Minibinder mutations against RNA polymerase subunit sigma-70

The binder covers a mostly helical surface of RNA polymerase subunit sigma-70, where alanine, isoleucine and methionine side chains lie among charged residues, several of them glutamates. The binder is a helical miniprotein of 67 residues that meets this surface with its second and third helices and the loop between them.

Target sequence: MDLQATYDYLMRIRKTEYAIKRKQLRCEELRSCLLPGAIRYDLDKVQTSPRDKLPEIMAKVDELEHQIEVLMQEKAMLIIEIGEAIEQLPDDNEKTVLTEFYIGRVSMKKVAALINYSPRRAYYFRKQGVIHLGEVLS

Starting binder sequence: MSPEARAAIRELQRLRRKTRSRKAGKEIDALVKLLRGAQSPASEGDLLGAAAMLIKRTREQIRKENQ

Here is the predicted structure of the unmutated complex.
């Protein structure tokens, strides 16, 4: 796998996470319409429109939860495949940098501190790690 | 290492001994090593999510093997 294709594949973990987060936020918004106290049927007077739409809201929440589950499965599969490849790398610093930066989404400044190297050296390990990972994935 | 990660590693290694699948064995070995090497709570959390999926899949694989 060439260098750019390897970077693009690693970025898929982050892209999948963004899609999950966006759908989770949408679920939270819809669930707020279902809160028991938000609209009272104390109903001597008036029925409110959110209760009239309850079946539609519940169905949308169910669909979003299913989509989230599918995306979490996709993310887990990417992590398993990439993790198997990372473990084939000979250098422990390359393994740690790729794991923390791409899987854990930890900033490179913090990754560098974790491995006790300068940020410049940590970026070197990341670049070498991605190159070697592309060779394993090929 | 968190108690959750220890529990996940223990279950993964138990399933590894039971399955005949070479693919599952390789995936388990890699994920266990990644969990043991995790340097942050963020990476451990994502690795635990992958571990939960692998446990589920490996249990299903073993059920098929026992048919």
């Amino acid at each position: 796998m060439d260098l750019q294709a390897t970077y693009d594949y690693l970025m898929r973990i982050r892209k999948t996470e963004y899609a999950i987060k966006r759908k989770q936020l949408r679920c939270e918004e819809l669930r707020s319409c279902l809160l028991p106290g938000a609209i009272r049927y104390d109903l001597d007077k008036v029925q409110t429109s959110p209760r009239d739409k309850l079946p539609e809201i519940m169905a949308k929440v169910d669909e979003l939860e299913h989509q989230i589950e599918v995306l979490m499965q996709e993310k887990a599969m990417l992590i398993i495949e990439i993790g198997e490849a990372i473990e084939q790398l000979p250098d422990d610093n390359e393994k740690t940098v790729l794991t923390e930066f791409y899987i854990g989404r930890v900033s490179m400044k913090k990754v560098a501190a974790l491995i006790n190297y300068s940020p410049r050296r940590a970026y070197y390990f990341r670049k070498q790690g991605v190159i070697h990972l592309g060779e394993v994935l090929s | 290492m968190s108690p959750e990660a220890r529990a996940a590693i223990r279950e993964l290694q138990r399933l590894r001994r039971k399955t005949r699948s070479r693919k599952a064995g390789k995936e388990i070995d890699a994920l266990v090593k990644l969990l043991r090497g995790a340097q942050s709570p963020a990476s451990e959390g994502d690795l635990l999510g992958a571990a939960a999926m692998l446990i589920k899949r490996t249990r299903e694989q073993i059920r098929k093997e026992n048919q």

Every structure and every effect on binding described here is computed rather than measured. Each mutant is made from the incumbent, the best design up to that point, and compared with it. All mutations are in the binder.

1. M53L replaces a helix 3 methionine that rests against target Ala76. The mutation is predicted to be neutral, and the starting design remains the incumbent. Leu53 keeps that contact and also reaches target Met77 and Ile80, so touching more residues does not by itself improve the prediction.

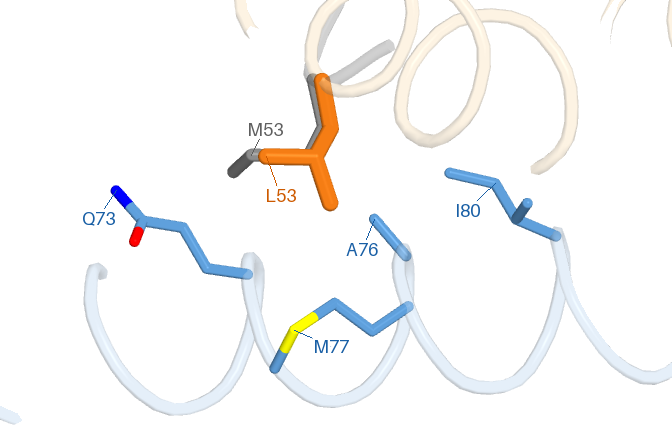
M53L beside target Gln73, Ala76, Met77 and Ile80, with the old side chain in gray, the new one in orange and target residues in blue. Only one of the repeated predictions is pictured each time, with dashes for its possible hydrogen bonds; a bond that most other predictions lack is treated as absent in the text.

2. A50L enlarges a helix 3 alanine that sits against target Ala76 and Ile79. By the model, this mutant is far less likely to bind, and Ala50 stays. No reliable bound arrangement emerges. The helices probably approach so closely here that a methyl group fits and a leucine does not.

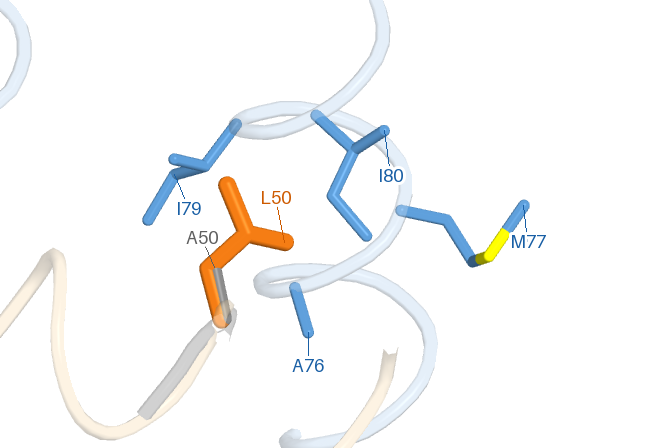
A50L, overlaid on the earlier design's pose, with target Ala76, Met77, Ile79 and Ile80.

3. Q39L and R57M come together. Binder Gln39, in the loop, lies against target Glu100 and Leu114 and makes a backbone hydrogen bond to Glu100, while Arg57 on helix 3 only grazes target Met77 and Ile80. The pair is computed to be favorable, and this mutant becomes the incumbent. Leu39 now rests on target Thr96, and Met57 on target Gln73 and Met77. Elsewhere, binder Leu31, Asp46 and Met53 gain contacts with target Ile80, Ile103 and Met72, respectively, while binder Glu27, Lys33 and Ala42 lose packing. Methionine plausibly suits the nonpolar surface of Met77 better than arginine does, but neither mutation can be credited alone.

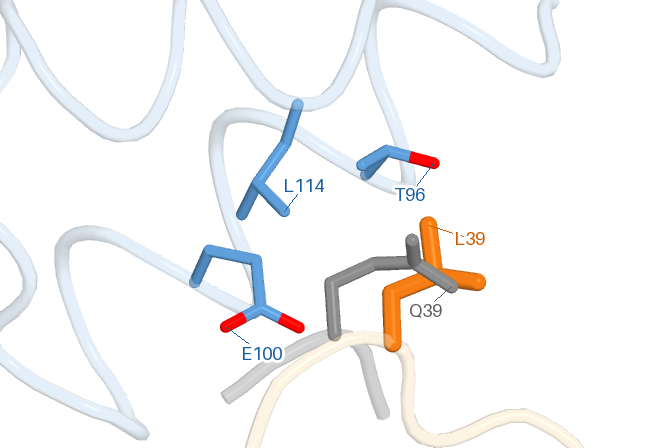
Q39L with target Thr96, Glu100 and Leu114.

4. L39Y and M53F put aromatic rings where binder Leu39 touches target Thr96 and where binder Met53 lies across target Met72, Gln73 and Ala76. Together they are expected to reduce affinity, and neither is kept. Tyr39 hardly reaches target Thr96 and Glu100. Phe53 leaves Met72 for Met77 and Ile80, and binder Met57 loses its packing on Gln73 and Met77. The phenyl ring may crowd out Met57, though the looser loop contact could also be responsible.

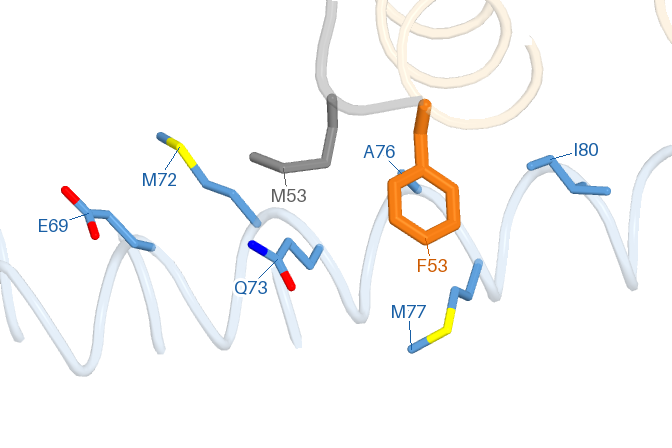
M53F with target Glu69, Met72, Gln73, Ala76, Met77 and Ile80.

5. K33D reverses the charge of a helix 2 lysine in marginal contact with target Glu87. It is predicted to be strongly deleterious and is dropped. The model cannot place the mutant with confidence. Repulsion between aspartate and Glu87 is a likely cause, since charges interact without close packing, and aspartate also tends to destabilize helices.

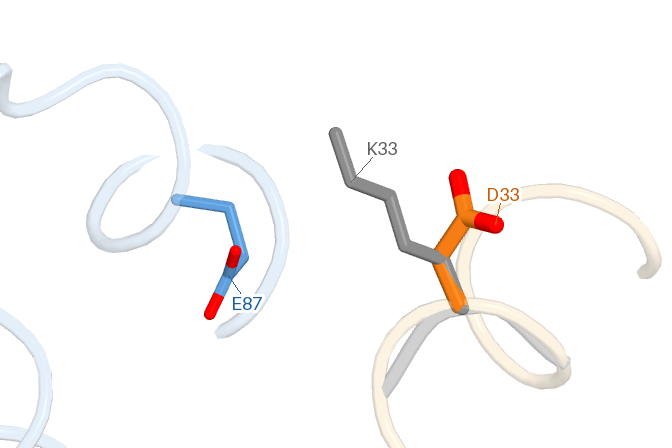
K33D, overlaid on the earlier design's pose, with target Glu87.

6. S43V replaces a helix 3 serine that hydrogen-bonds to target Glu100. The mutation is expected to enhance affinity and joins the incumbent. Val43 packs against target Thr99 and Glu100, and binder Ala42 regains its contact with target Gly104. Covering the carbon atoms of these polar side chains appears to be worth more than a hydrogen bond for which water can compete.

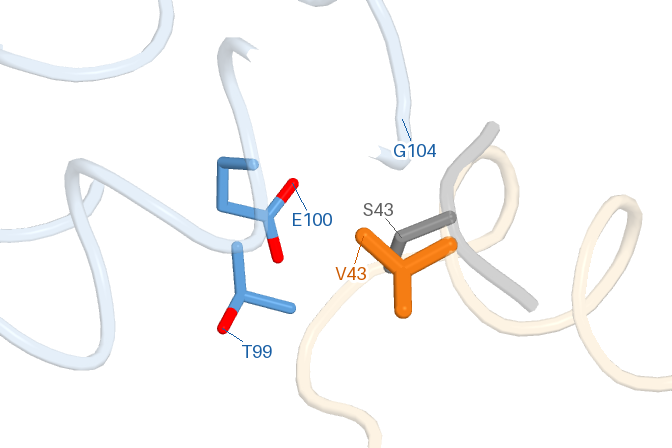
S43V with target Thr99, Glu100 and Gly104.

7. A24Y puts a large ring on helix 2 in place of an alanine that has no consistent contact with the target. Predicted binding is essentially unchanged, so the incumbent stands. Tyr24 finds no lasting partner either, presumably because the position lies outside the interface.

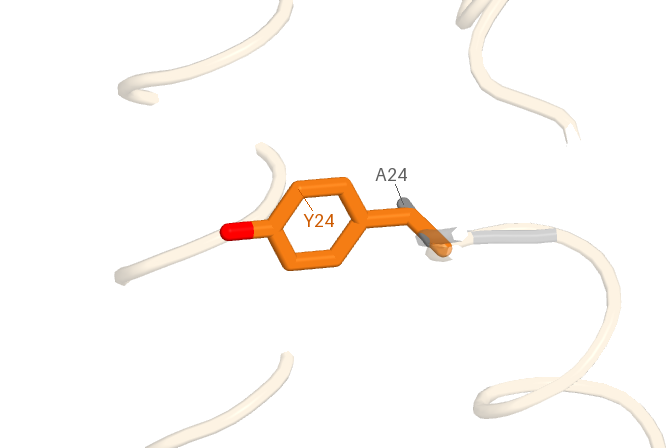
A24Y, with no target residue close enough to be drawn.

8. E27I changes a helix 2 glutamate that brushes target Met77 and Ile80, and A50R changes the alanine seated on target Ala76 and Ile79. The combination is computed to be highly unfavorable and is discarded. It yields no dependable model of the complex. Crowding by arginine would agree with A50L, although a contribution from E27I cannot be excluded.

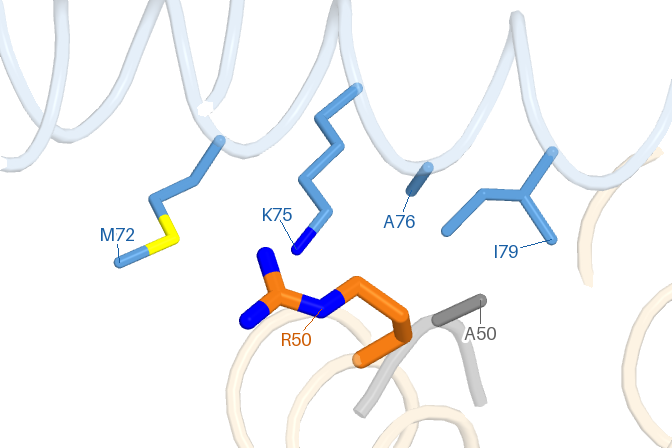
A50R with target Met72, Lys75, Ala76 and Ile79.

9. L31I moves the branch point of a helix 2 side chain lying on target Ile80, while A50Q lengthens the one facing target Ala76 and Ile79. The model finds this mutant much less likely to bind, and the incumbent is retained. Its placement on the target is uncertain. Glutamine, leucine and arginine differ in chemistry but are all larger than alanine, which points to size at position 50, though L31I is not tested alone.

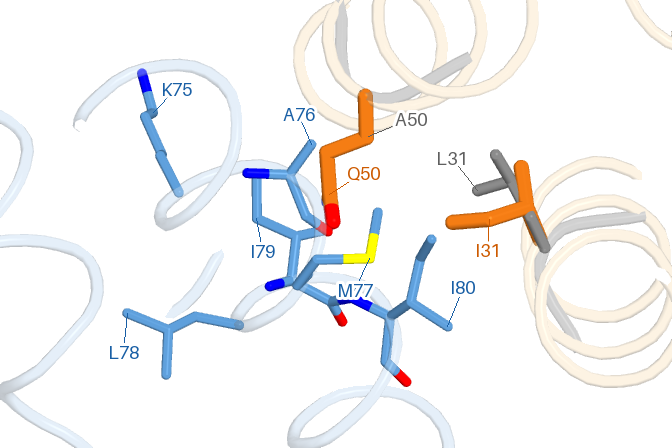
A50Q and L31I, overlaid on the earlier design's pose, with target Lys75, Ala76, Met77, Leu78, Ile79 and Ile80.

10. M57I substitutes a shorter, branched side chain for the methionine that contacts target Gln73 and Met77. Little change in affinity is expected, and Met57 stays. Ile57 packs against Gln73 only, which suggests that the contact with Met77 is dispensable at this position.

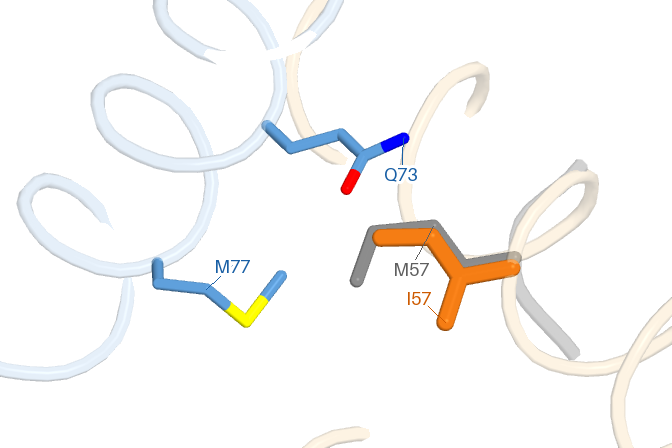
M57I with target Gln73 and Met77.

11. L39Q restores the loop glutamine where leucine touches target Thr96, and D46A trims a helix 3 aspartate lying against target Ile103. The pair is predicted to be beneficial, and both mutations pass into the incumbent. Gln39 now hydrogen-bonds to Thr96, while Ala46 keeps the Ile103 contact. The gain could come from the new hydrogen bond, from removing a charge beside a nonpolar side chain, or from both.

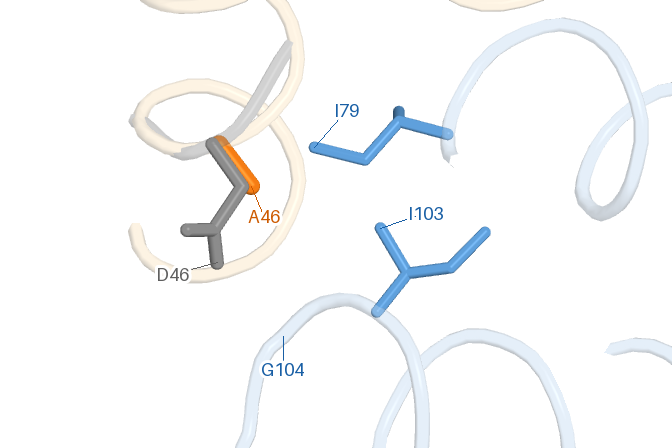
D46A with target Ile79, Ile103 and Gly104.

12. A46T and M53Q add polar groups to helix 3, where Ala46 meets target Ile103 and Met53 meets target Met72, Gln73 and Ala76. The computed effect is neutral, and neither is carried forward. Thr46 packs against target Ile79 and Ile103 and hydrogen-bonds to the Ile103 backbone, while Gln53 keeps Met72 and Ala76 but loses Gln73. A gain and a loss may cancel, or both mutations may matter little.

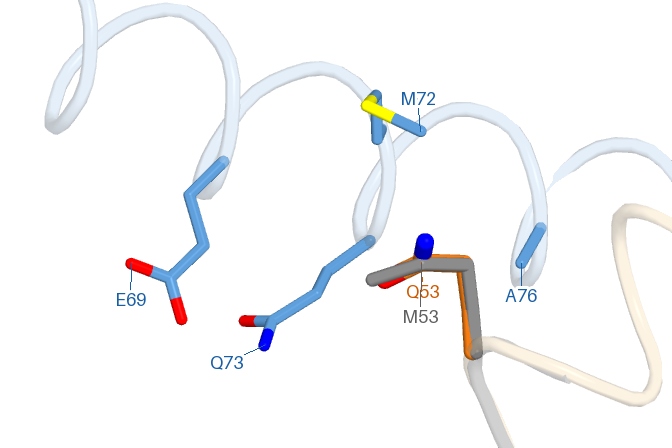
M53Q with target Glu69, Met72, Gln73 and Ala76.

13. V43Q replaces the valine resting on target Thr99 and Glu100, and M53L replaces the methionine spanning target Met72, Gln73 and Ala76. These mutations are expected to reduce affinity sharply, leaving the incumbent in place. Gln43 retains only Glu100, Leu53 loses Gln73, and binder Ala42 comes away from target Gly104. Because M53L is predicted to be neutral in the starting design, suspicion falls on V43Q, whose long polar side chain may fit poorly where compact valine sits. The background differs, however, so the attribution is tentative.

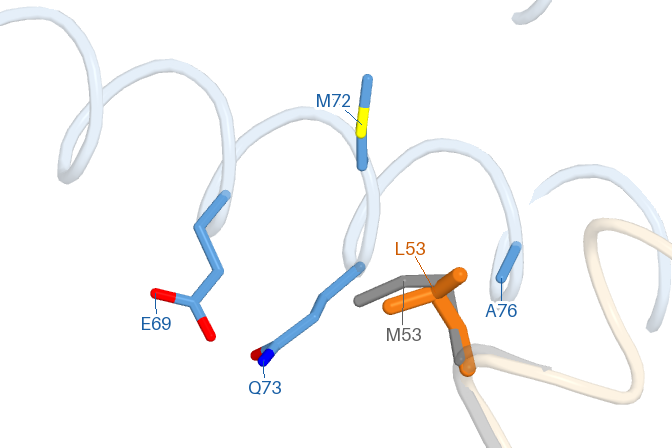
M53L with target Glu69, Met72, Gln73 and Ala76.

14. L47D introduces an acid in place of a helix 3 leucine that makes only glancing contact with target Ile79. The mutation is computed to be very unfavorable, and Leu47 is kept. The model settles on no convincing complex. So slight a contact does not explain the result. Leucine may support the binder's own fold, or aspartate may be costly to bury near the nonpolar part of the target.

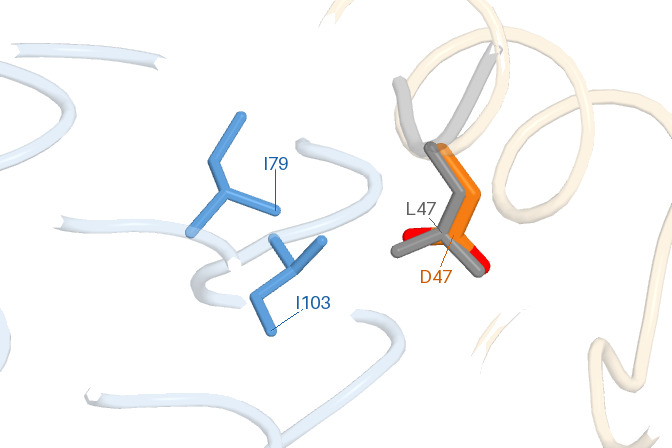
L47D, overlaid on the earlier design's pose, with target Ile79 and Ile103.

15. S40K replaces a loop serine that hydrogen-bonds to target Glu100, and A50F puts a ring where alanine meets target Ala76 and Ile79. This mutant is far less likely to bind, by the model, and is set aside. Its binding geometry is unresolved. Phenylalanine probably overfills position 50 as the other large residues seem to, so the effect of Lys40 remains unknown.

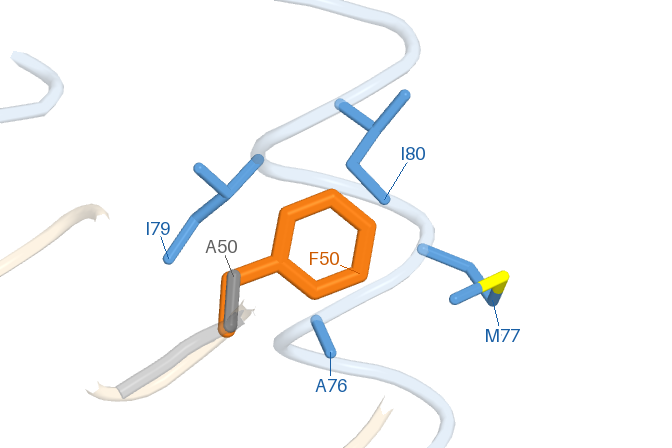
A50F, overlaid on the earlier design's pose, with target Ala76, Met77, Ile79 and Ile80.

16. L31A shortens the helix 2 leucine that leans on target Ile80. The prediction is neutral, and the incumbent keeps Leu31. Ala31 still touches Ile80, while binder Leu34 gains a contact with Ile80 and binder Leu54 gains one with target Met77. These leucines may compensate for the missing bulk.

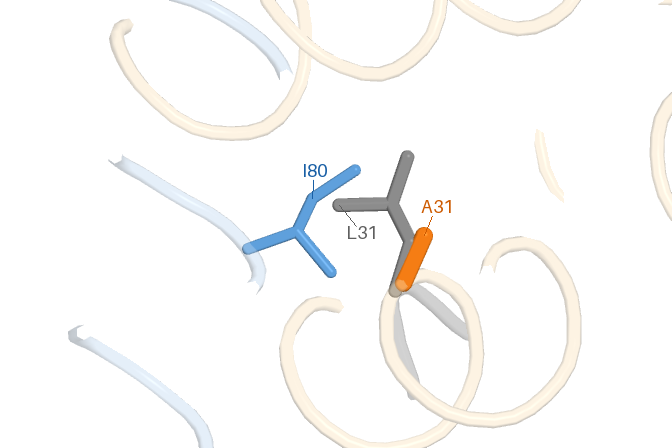
L31A with target Ile80.

17. A30R lengthens a helix 2 alanine that scarcely reaches target Ile80 and Glu84, and E60T changes a helix 3 glutamate with no persistent target contact. Affinity is expected to stay about the same, and neither is adopted. Arg30 packs against both target residues and forms a salt bridge with Glu84, binder Leu34 picks up Ile80, and Thr60 has no steady partner. The cost of desolvating and ordering arginine may offset its salt bridge.

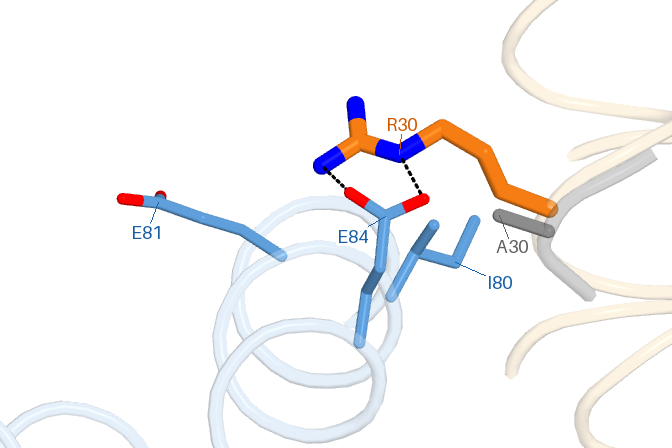
A30R with target Ile80, Glu81 and Glu84.

The best design overall is mutant 11. It differs from the start by S43V, D46A and R57M, position 39 having returned to glutamine. By the model, it is far more likely to bind than the starting design, and its interface is predicted with confidence.

Final binder sequence: MSPEARAAIRELQRLRRKTRSRKAGKEIDALVKLLRGAQSPAVEGALLGAAAMLIKMTREQIRKENQ

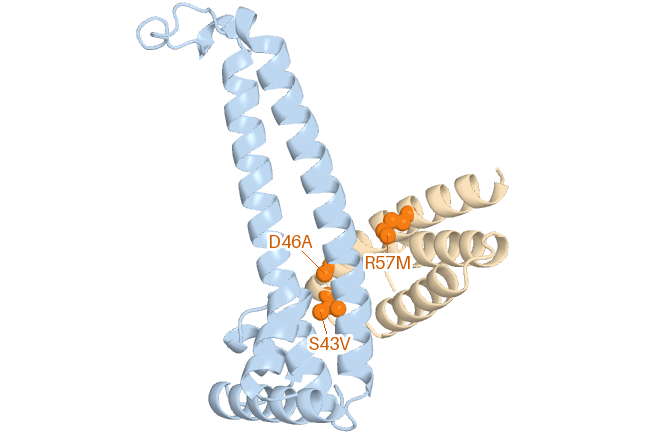
The whole final complex, with the target in pale blue, the binder in pale orange and the side chains that differ from the start as orange spheres.

The predictions favor a binder that lays a closely fitting, largely nonpolar face of helix 3 on this target. At its center is Ala50, against target Ala76 and Ile79. On one side, compact Val43 covers target Thr99 and Glu100, while Ala42 and Ala46 meet target Gly104 and Ile103. On the other, Met53 and Met57 spread over target Met72, Gln73, Ala76 and Met77, and binder Lys56 forms a salt bridge with target Glu69. This end seems more permissive, tolerating leucine at 53 in the starting design and isoleucine at 57.

In the loop, the favored design uses polar Gln39 and Ser40 to hydrogen-bond with target Thr96 and Glu100, although neither bond is tested in isolation. On helix 2, Leu31 and Leu34 rest on target Ile80 and Gly83, and alanine serves about as well at 31.

The predictions argue most clearly against bulky residues at binder position 50 and against aspartate at 33 or 47, even though those two positions make little direct contact. Glutamine at 43 and aromatic rings at 39 and 53 are also suspect, on the evidence of paired mutations. Added contacts, even a hydrogen bond or a salt bridge, do not reliably raise predicted affinity.